# Binding a strand edge on a luciferase-like monooxygenase

The starting design is a 78-residue minibinder that pairs its first strand with a strand of the target, a luciferase-like monooxygenase from Streptosporangium. The binding outcomes here are forecasts from computer models of the two proteins together, not measurements.

Target sequence: MAEVRIGYLLPTRDQVVRGDDDLSRLIEQARHAEALGFDSVWAGDSPLTRPRADPLLLLSAVAVADPRLTLGTAMLLPTLRHPILVAHQLATLDRLTGGRLIVGMGAGFPTAGTEAQFDAIGVPFRSRFSRLEESIEAMRRLWNGKDVSFTGRHFDFRGVTLAPAPTRPEGPPI

Starting binder: MKLTLYVYVKADDGFLIKDDEAIRELVKELREALESGELTPEDIESLASDDDDSDVEAVLDDLSEKFNFSLGYTLVVD

Modelled complex:
Amino acid sequence: MAEVRIGYLLPTRDQVVRGDDDLSRLIEQARHAEALGFDSVWAGDSPLTRPRADPLLLLSAVAVADPRLTLGTAMLLPTLRHPILVAHQLATLDRLTGGRLIVGMGAGFPTAGTEAQFDAIGVPFRSRFSRLEESIEAMRRLWNGKDVSFTGRHFDFRGVTLAPAPTRPEGPPI
Amino acid sequence: MKLTLYVYVKADDGFLIKDDEAIRELVKELREALESGELTPEDIESLASDDDDSDVEAVLDDLSEKFNFSLGYTLVVD
């Protein structure tokens, strides 16, 4: 069975371009979009080039302000962060939303701006796909276990327990 | 298995919020177009099983031109 839902991408980049520092306007837009018939709101991720508000922090505020919207990232770049920290943030946000979170993830388009972001944080751009795949595997283990150890090509950690757990043992939909 | 296709409007913060009634009608028309068979369940299933988005992308391109805004999508398999 297949169904279609209509969403609204919060204009986080445009707000920065216009010089509008009042992030509460983005939250009000989310509430307004829900009132106008949108089923979901979405936020993009680009902390270092074409910068905009952090999607996870922004969506956490939306989750409190509007208890009905489905919330999503379009797209989170998890490889710009360590998978332990991303898994922790996503589990926290998932609980805050009561299971209304969807996590669209991407490795990043091959543009000069995206490469510069990876350079700025010391992560090889060419490894982005294998890092994304490994990050997702690590996060799923972290969400569904305690005292988790992981040894991979890019990440190696031992004895990690995250709290809170996500609302589902497999984590939010990716 | 449940398939949900999220189609989201990509617009600046001033365009879609300006006139509430126009936006309500736009959302209604967009939902009706997507639900009336322009996107078939088979189109969505092909994206999920075969990673073939050619039919979905063609429909969204047509709707983007008709409504004069950009559309993106995310498929959720639950």
């Amino acid at each position: 069975m297949a169904e279609v839902r209509i969403g609204y991408l919060l204009p986080t980049r445009d707000q920065v371009v216009r010089g509008d520092d009042d992030l509460s306007r983005l939250i009000e837009q989310a509430r307004h979009a829900e009132a106008l018939g949108f089923d979901s709101v979405w936020a993009g991720d680009s902390p270092l080039t074409r910068p905009r508000a952090d999607p996870l922090l922004l969506l956490s505020a939306v989750a409190v302000a509007d208890p009905r919207l489905t919330l999503g990232t379009a797209m989170l770049l998890p490889t710009l962060r360590h998978p332990i920290l991303v898994a922790h943030q996503l589990a926290t946000l998932d609980r805050l939303t009561g299971g209304r979170l969807i996590v669209g993830m991407g490795a990043g388009f091959p543009t000069a701006g995206t490469e510069a972001q990876f350079d700025a944080i010391g992560v090889p751009f060419r490894s982005r796909f294998s890092r994304l795949e490994e990050s997702i595997e690590a996060m799923r283990r972290l969400w569904n276990g305690k005292d988790v150890s992981f040894t991979g090509r890019h990440f190696d950690f031992r004895g990690v327990t995250l709290a809170p757990a996500p609302t589902r043992p497999e984590g939010p939909p990716i | 298995m449940k398939l949900t296709l999220y189609v989201y409007v990509k617009a600046d913060d001033g365009f879609l919020i300006k006139d509430d009634e126009a936006i309500r009608e736009l959302v209604k028309e967009l939902r009706e177009a997507l639900e009336s068979g322009e996107l078939t369940p088979e189109d969505i299933e092909s994206l999920a099983s075969d990673d073939d988005d050619s039919d979905v992308e063609a429909v969204l391109d047509d709707l983007s031109e008709k409504f004069n805004f950009s559309l993106g999508y995310t498929l959720v398999v639950d």

Binder Leu3, Leu5, Val7 and Val9 form backbone hydrogen bonds along target Met1 to Leu9. The binder's first helix lies over target Ile6, Leu36 and Phe38, while both its strands reach target Trp42. Each mutant is compared with the template, the best design so far. Replacements are always in the binder.

## The paired strand and neighboring helix

Problem: What do Thr4→Glu and Asp12→Tyr do?

Solution: They are expected to hurt. Thr4 rests against target Glu3 and Arg5, whereas Glu4 finds no lasting partner, and binder Lys2 loses its salt bridge to target Glu3. Position 12 only grazes the target either way. Charge repulsion may be loosening the strand's end.

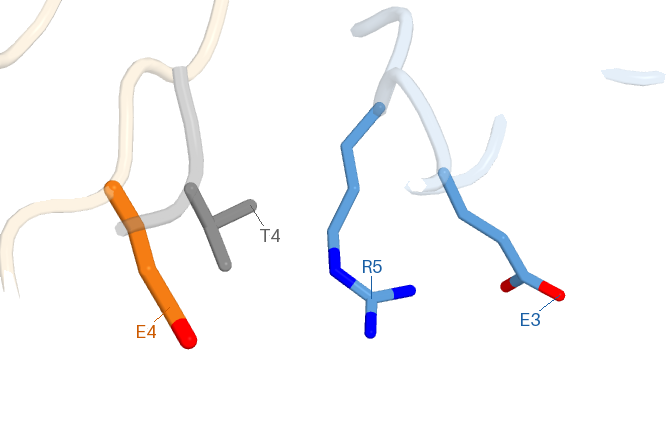
Thr4→Glu beside target Glu3 and Arg5, with the old side chain gray, the new one orange and target residues blue. In every panel, a dashed line is a polar contact in that particular model; some don't hold up in repeat predictions, and the text doesn't count them.

Problem: How does the binder take Ile23→Ala with Asp55→Ile?

Solution: Predicted binding hardly moves. Ile23 covers target Leu36 and Phe38, while the smaller alanine only brushes Leu36, so this contact seems dispensable here. Position 55 stays off the interface. The template is unchanged.

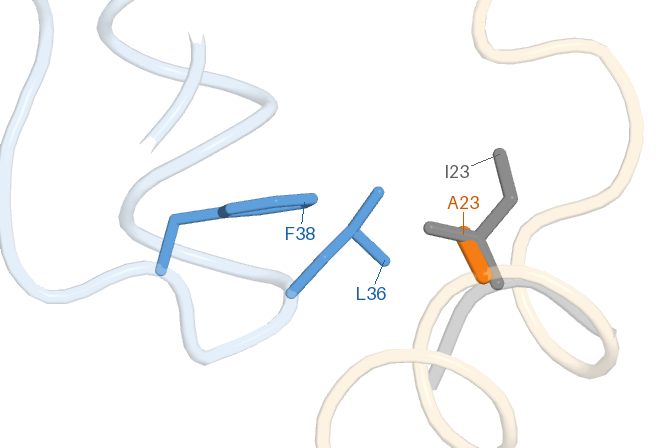
Ile23→Ala near target Leu36 and Phe38.

Problem: What follows from Leu5→Met, Val9→Ile, Leu34→Val and Asp78→Asn?

Solution: The set is expected to hurt badly. Positions 5 and 9 keep their backbone pairing and position 34 still meets target Val4. Neutral Asn78 drops the salt bridge to target Arg168, and binder Leu3 loses its bond to target Met1. These modest shifts do not clearly explain the loss.

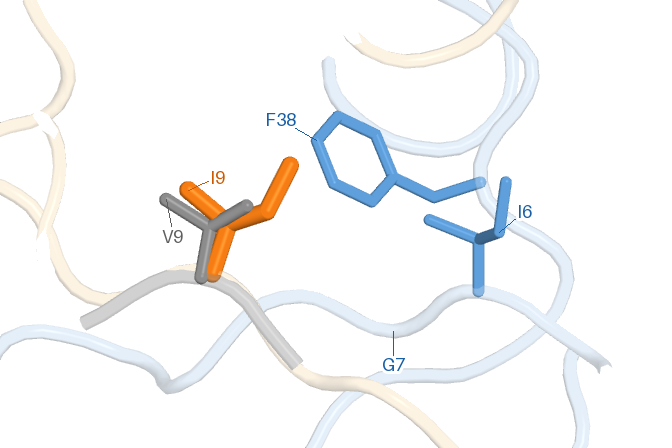
Val9→Ile with target Ile6, Gly7 and Phe38.

Problem: How do Leu3→Tyr, Asp20→Thr, Arg24→Phe and Arg31→Trp fare?

Solution: Expect them to hurt a great deal. Tyr3 stays paired and Phe24 still meets target Leu36, but Thr20 loses the hydrogen bond to target His32. Trp31 gives up arginine's salt bridge to target Asp39, hydrogen bond to target Gly37 and packing on target Ile6. Losing these polar anchors is a plausible cause.

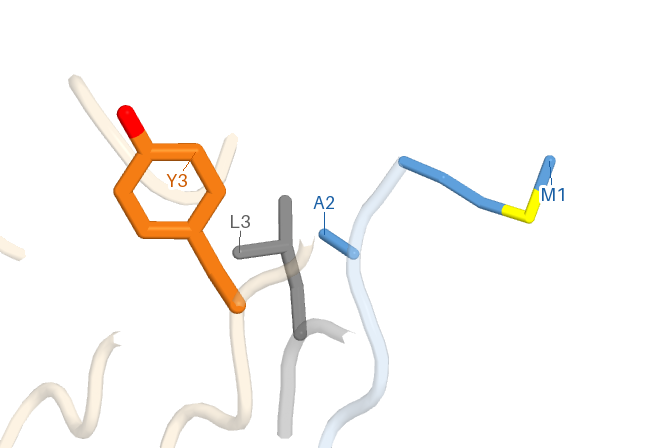
Leu3→Tyr beside target Met1 and Ala2.

Problem: What about Val9→Trp and Asp20→Trp?

Solution: A large predicted loss results. Trp9 adds contact with target Tyr8, and Trp20 spreads over target Gln29, His32 and Leu36. However, binder Leu16 leaves target Tyr8, and binder Val76 leaves target Pro173. The bulky rings may be displacing their neighbors.

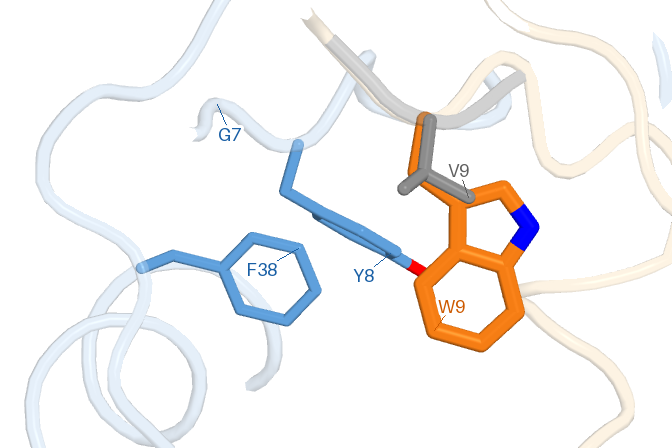
Val9→Trp among target Gly7, Tyr8 and Phe38.

Problem: Where do Ala11→Asn and Leu30→Trp lead?

Solution: This pair is expected to hurt severely. Asn11 gains a hydrogen bond to target Tyr8, while binder Leu16 loses its contact there. Trp30 meets target Ile6 as leucine does, but may be too large to fit between helix and strand.

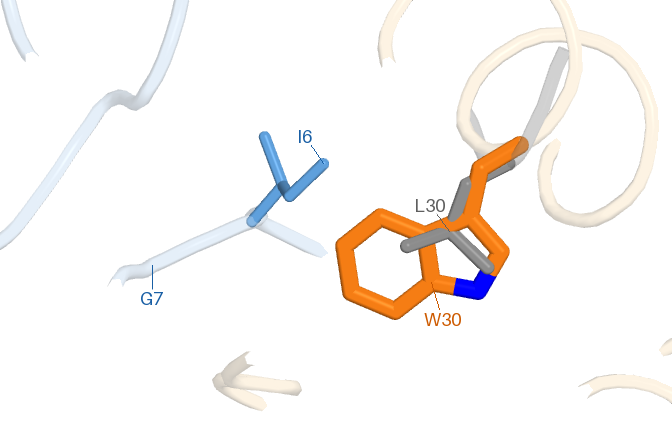
Leu30→Trp next to target Ile6 and Gly7.

## Both strands and their surroundings

Problem: What is the effect of Ile17→Glu and Thr74→His?

Solution: They are expected to help, and the mutant becomes the template. Glu17 gives up isoleucine's contact with target His32. His74, like threonine, lies against target Trp42, where its flat ring may fit better, though either replacement could be responsible. The salt bridge from binder Asp78 to target Arg168 disappears, so it seems inessential.

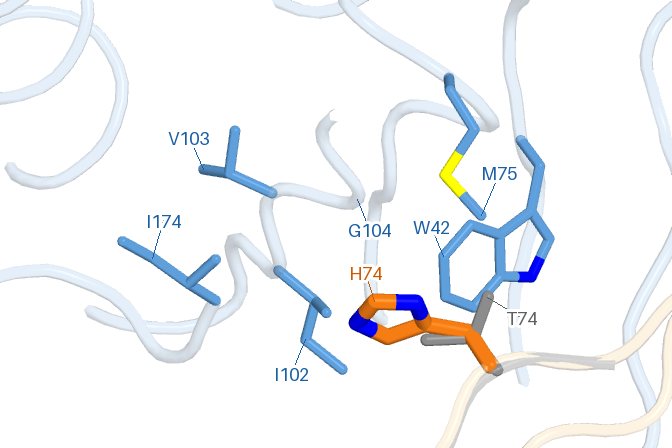
Thr74→His near target Trp42, Met75 and Ile102.

Problem: How does the template respond to Tyr8→Leu, Val9→Tyr, Lys10→Phe and Leu30→Phe?

Solution: Together they are expected to hurt greatly. Leu8 keeps target Gly7 and Trp42 but no longer reaches target Ala74. The new rings at 9, 10 and 30 merely retain contacts with target Phe38, Leu9 and Ile6, respectively. Crowding at 9 and 30 would fit the earlier tryptophan results.

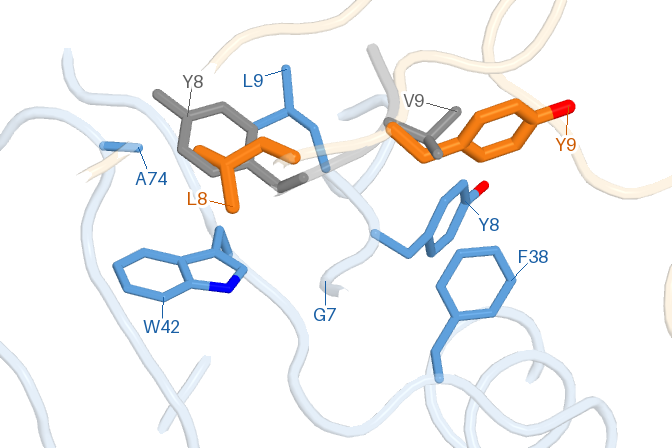
Val9→Tyr and Tyr8→Leu with target Leu9, Phe38, Trp42 and Ala74.

Problem: What happens with Leu3→Tyr and Leu34→Ile?

Solution: No real change is predicted, and the template stays. Tyr3 loses the backbone bond to target Met1 but keeps target Ala2 and Glu3, and Ile34 still touches target Val4. Tyr3 therefore probably did not drive the earlier loss.

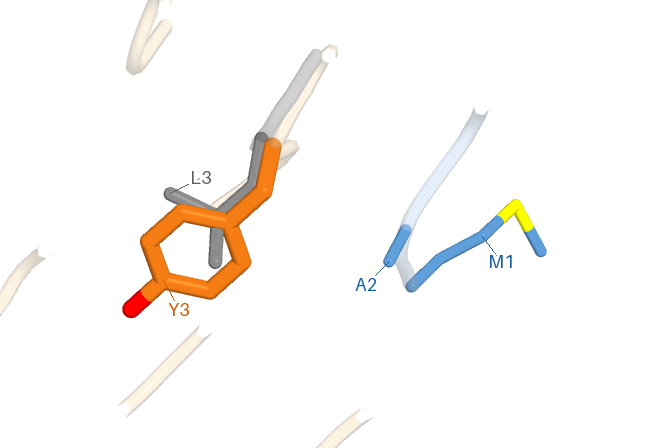
Leu3→Tyr at target Met1 and Ala2.

## Outer positions and the interface rim

Problem: What comes of Ser36→Asn, Asp50→Ser, Asp55→Ala and Phe69→Val?

Solution: The combination is expected to help and is carried forward as the template. None of these positions holds a target contact before or after. Elsewhere, binder Tyr8 gains target Leu9 and binder Ala11 gains target Tyr8, while binder Asp13 loses its salt bridge to target Arg18. The benefit is presumably indirect, perhaps through fold or charge.

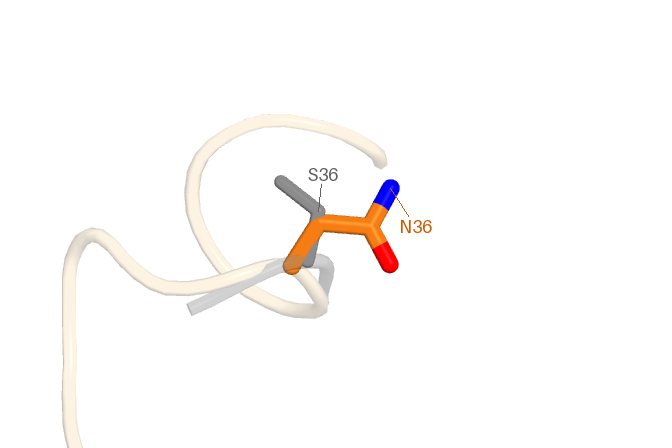
Ser36→Asn, with no target residue close enough to draw.

Problem: What do Asp20→Glu and Val76→Glu bring?

Solution: Predicted binding stays level, so neither is kept. Glu20 preserves the hydrogen bond to target His32 and the contact with target Leu36, as a similar acid might. Glu76 leaves hydrophobic target Ile102 but still meets target Pro173.

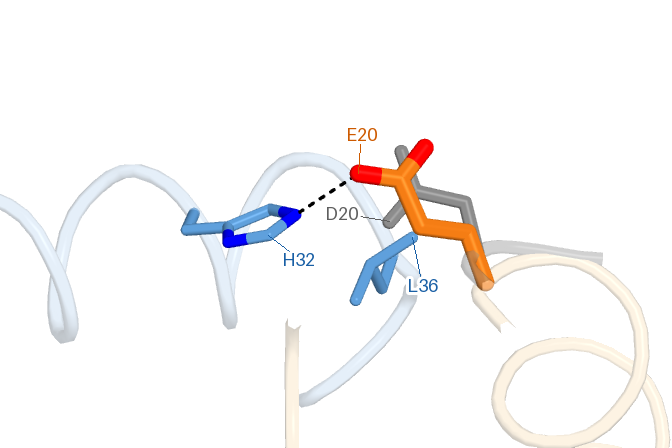
Asp20→Glu beside target His32 and Leu36.

Problem: How do Ser46→Lys, Ser49→Asp, Asn68→Gly and His74→Ile perform?

Solution: They are expected to hurt. The first three lie off the interface. Ile74 keeps target Trp42 and adds target Ala74 and Met75, so lost packing is no explanation. Histidine's shape may suit the site better, or the distant replacements may unsettle the fold.

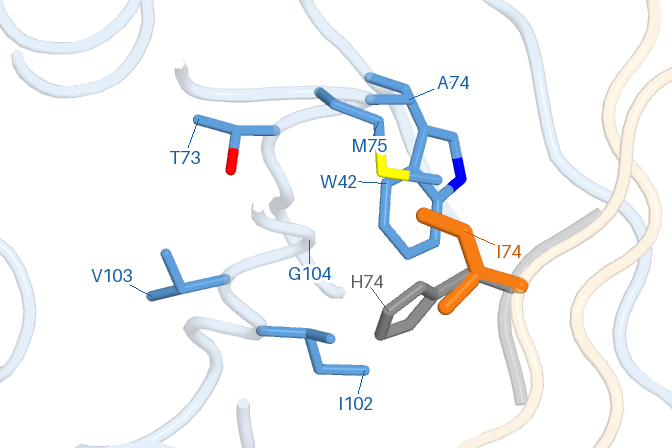
His74→Ile among target Trp42, Ala74 and Met75.

## The loop between strand and helix

Problem: What results from Leu16→Arg and Tyr73→His?

Solution: The expected effect is neutral, leaving the template in place. Leu16 nestles against target Tyr8, Gln29, His32 and Ala33. Arg16 instead forms a salt bridge with target Asp14, near the like-charged target Arg18, so gains and losses may cancel. Position 73 only skims target Met75 in both forms.

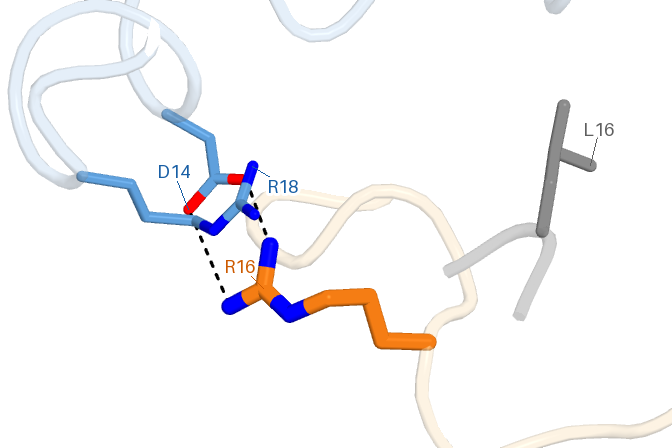
Leu16→Arg near target Asp14 and Arg18, with the old binder laid onto the new pose.

Problem: What about Lys2→Leu, Val9→Ile, Phe15→Ile and Leu16→Val?

Solution: Predicted binding is about the same, and the template stands. Leu2 gains packing on target Met1 and Glu3, while Ile15 largely withdraws from target Tyr8 and Val16 keeps only that residue. Ile9 preserves valine's contacts, suggesting it was not the main problem earlier.

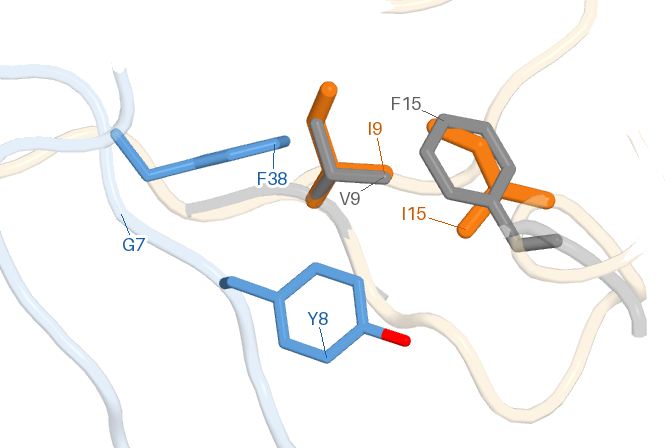
Val9→Ile and Phe15→Ile with target Gly7, Tyr8 and Phe38.

Problem: How do Tyr8→Trp, Asp13→Gln, Leu34→Ala and His74→Asp turn out?

Solution: The prediction is that they hurt. Trp8 additionally reaches target Tyr8 and Met75, and Ala34 retains target Val4. Gln13 removes like-charge contacts with target Asp14 and Asp20 but loses a hydrogen bond to target Gln29. Asp74 leaves target Trp42 for Met75, and a charge beside these nonpolar groups may be costly.

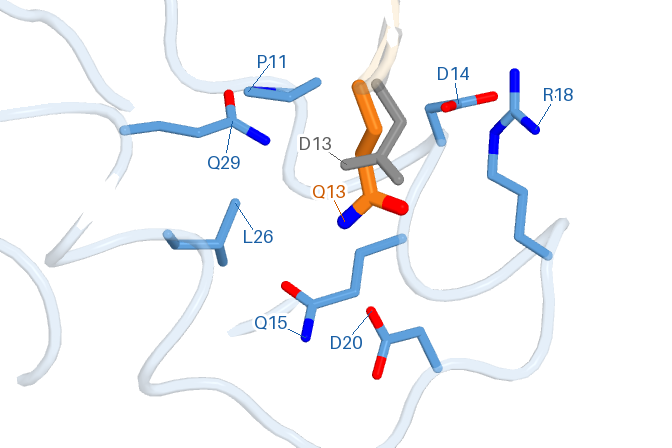
Asp13→Gln near target Asp14, Arg18, Asp20 and Gln29.

## What the target favors

The best design combines Ile17→Glu, Thr74→His, Ser36→Asn, Asp50→Ser, Asp55→Ala and Phe69→Val. It is predicted to bind far better than the start, with a confidently modeled interface.

Final binder: MKLTLYVYVKADDGFLEKDDEAIRELVKELREALENGELTPEDIESLASSDDDSAVEAVLDDLSEKFNVSLGYHLVVD

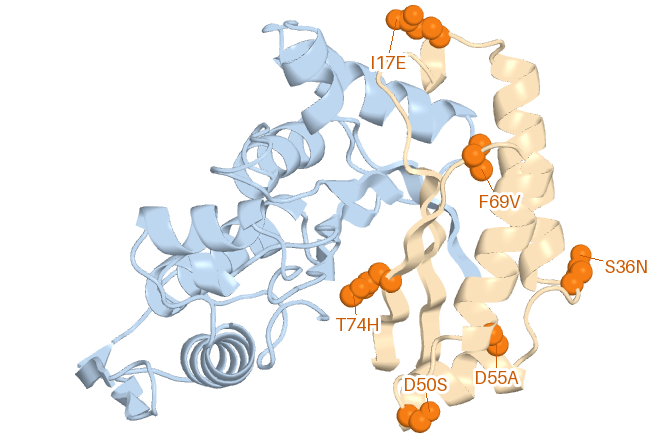
The final complex, with the target pale blue, the binder pale orange and side chains that differ from the start as orange spheres.

The predictions favor a binder strand paired through positions 3, 5, 7 and 9, with Tyr6, Tyr8 and His74 gathered around target Trp42. They favor aliphatic side chains at 9 and 30, against target Phe38 and Ile6, an acid at 20 for target His32, and Arg31 for target Asp39. Positions 3, 16, 23 and 76 appear more forgiving.

Replacements come in groups, so the warnings are inferences: avoid aromatic rings at 9 and 30, an acid at 4, and swapping His74 for isoleucine or aspartate. In these models, extra contact area alone does not make a better binder.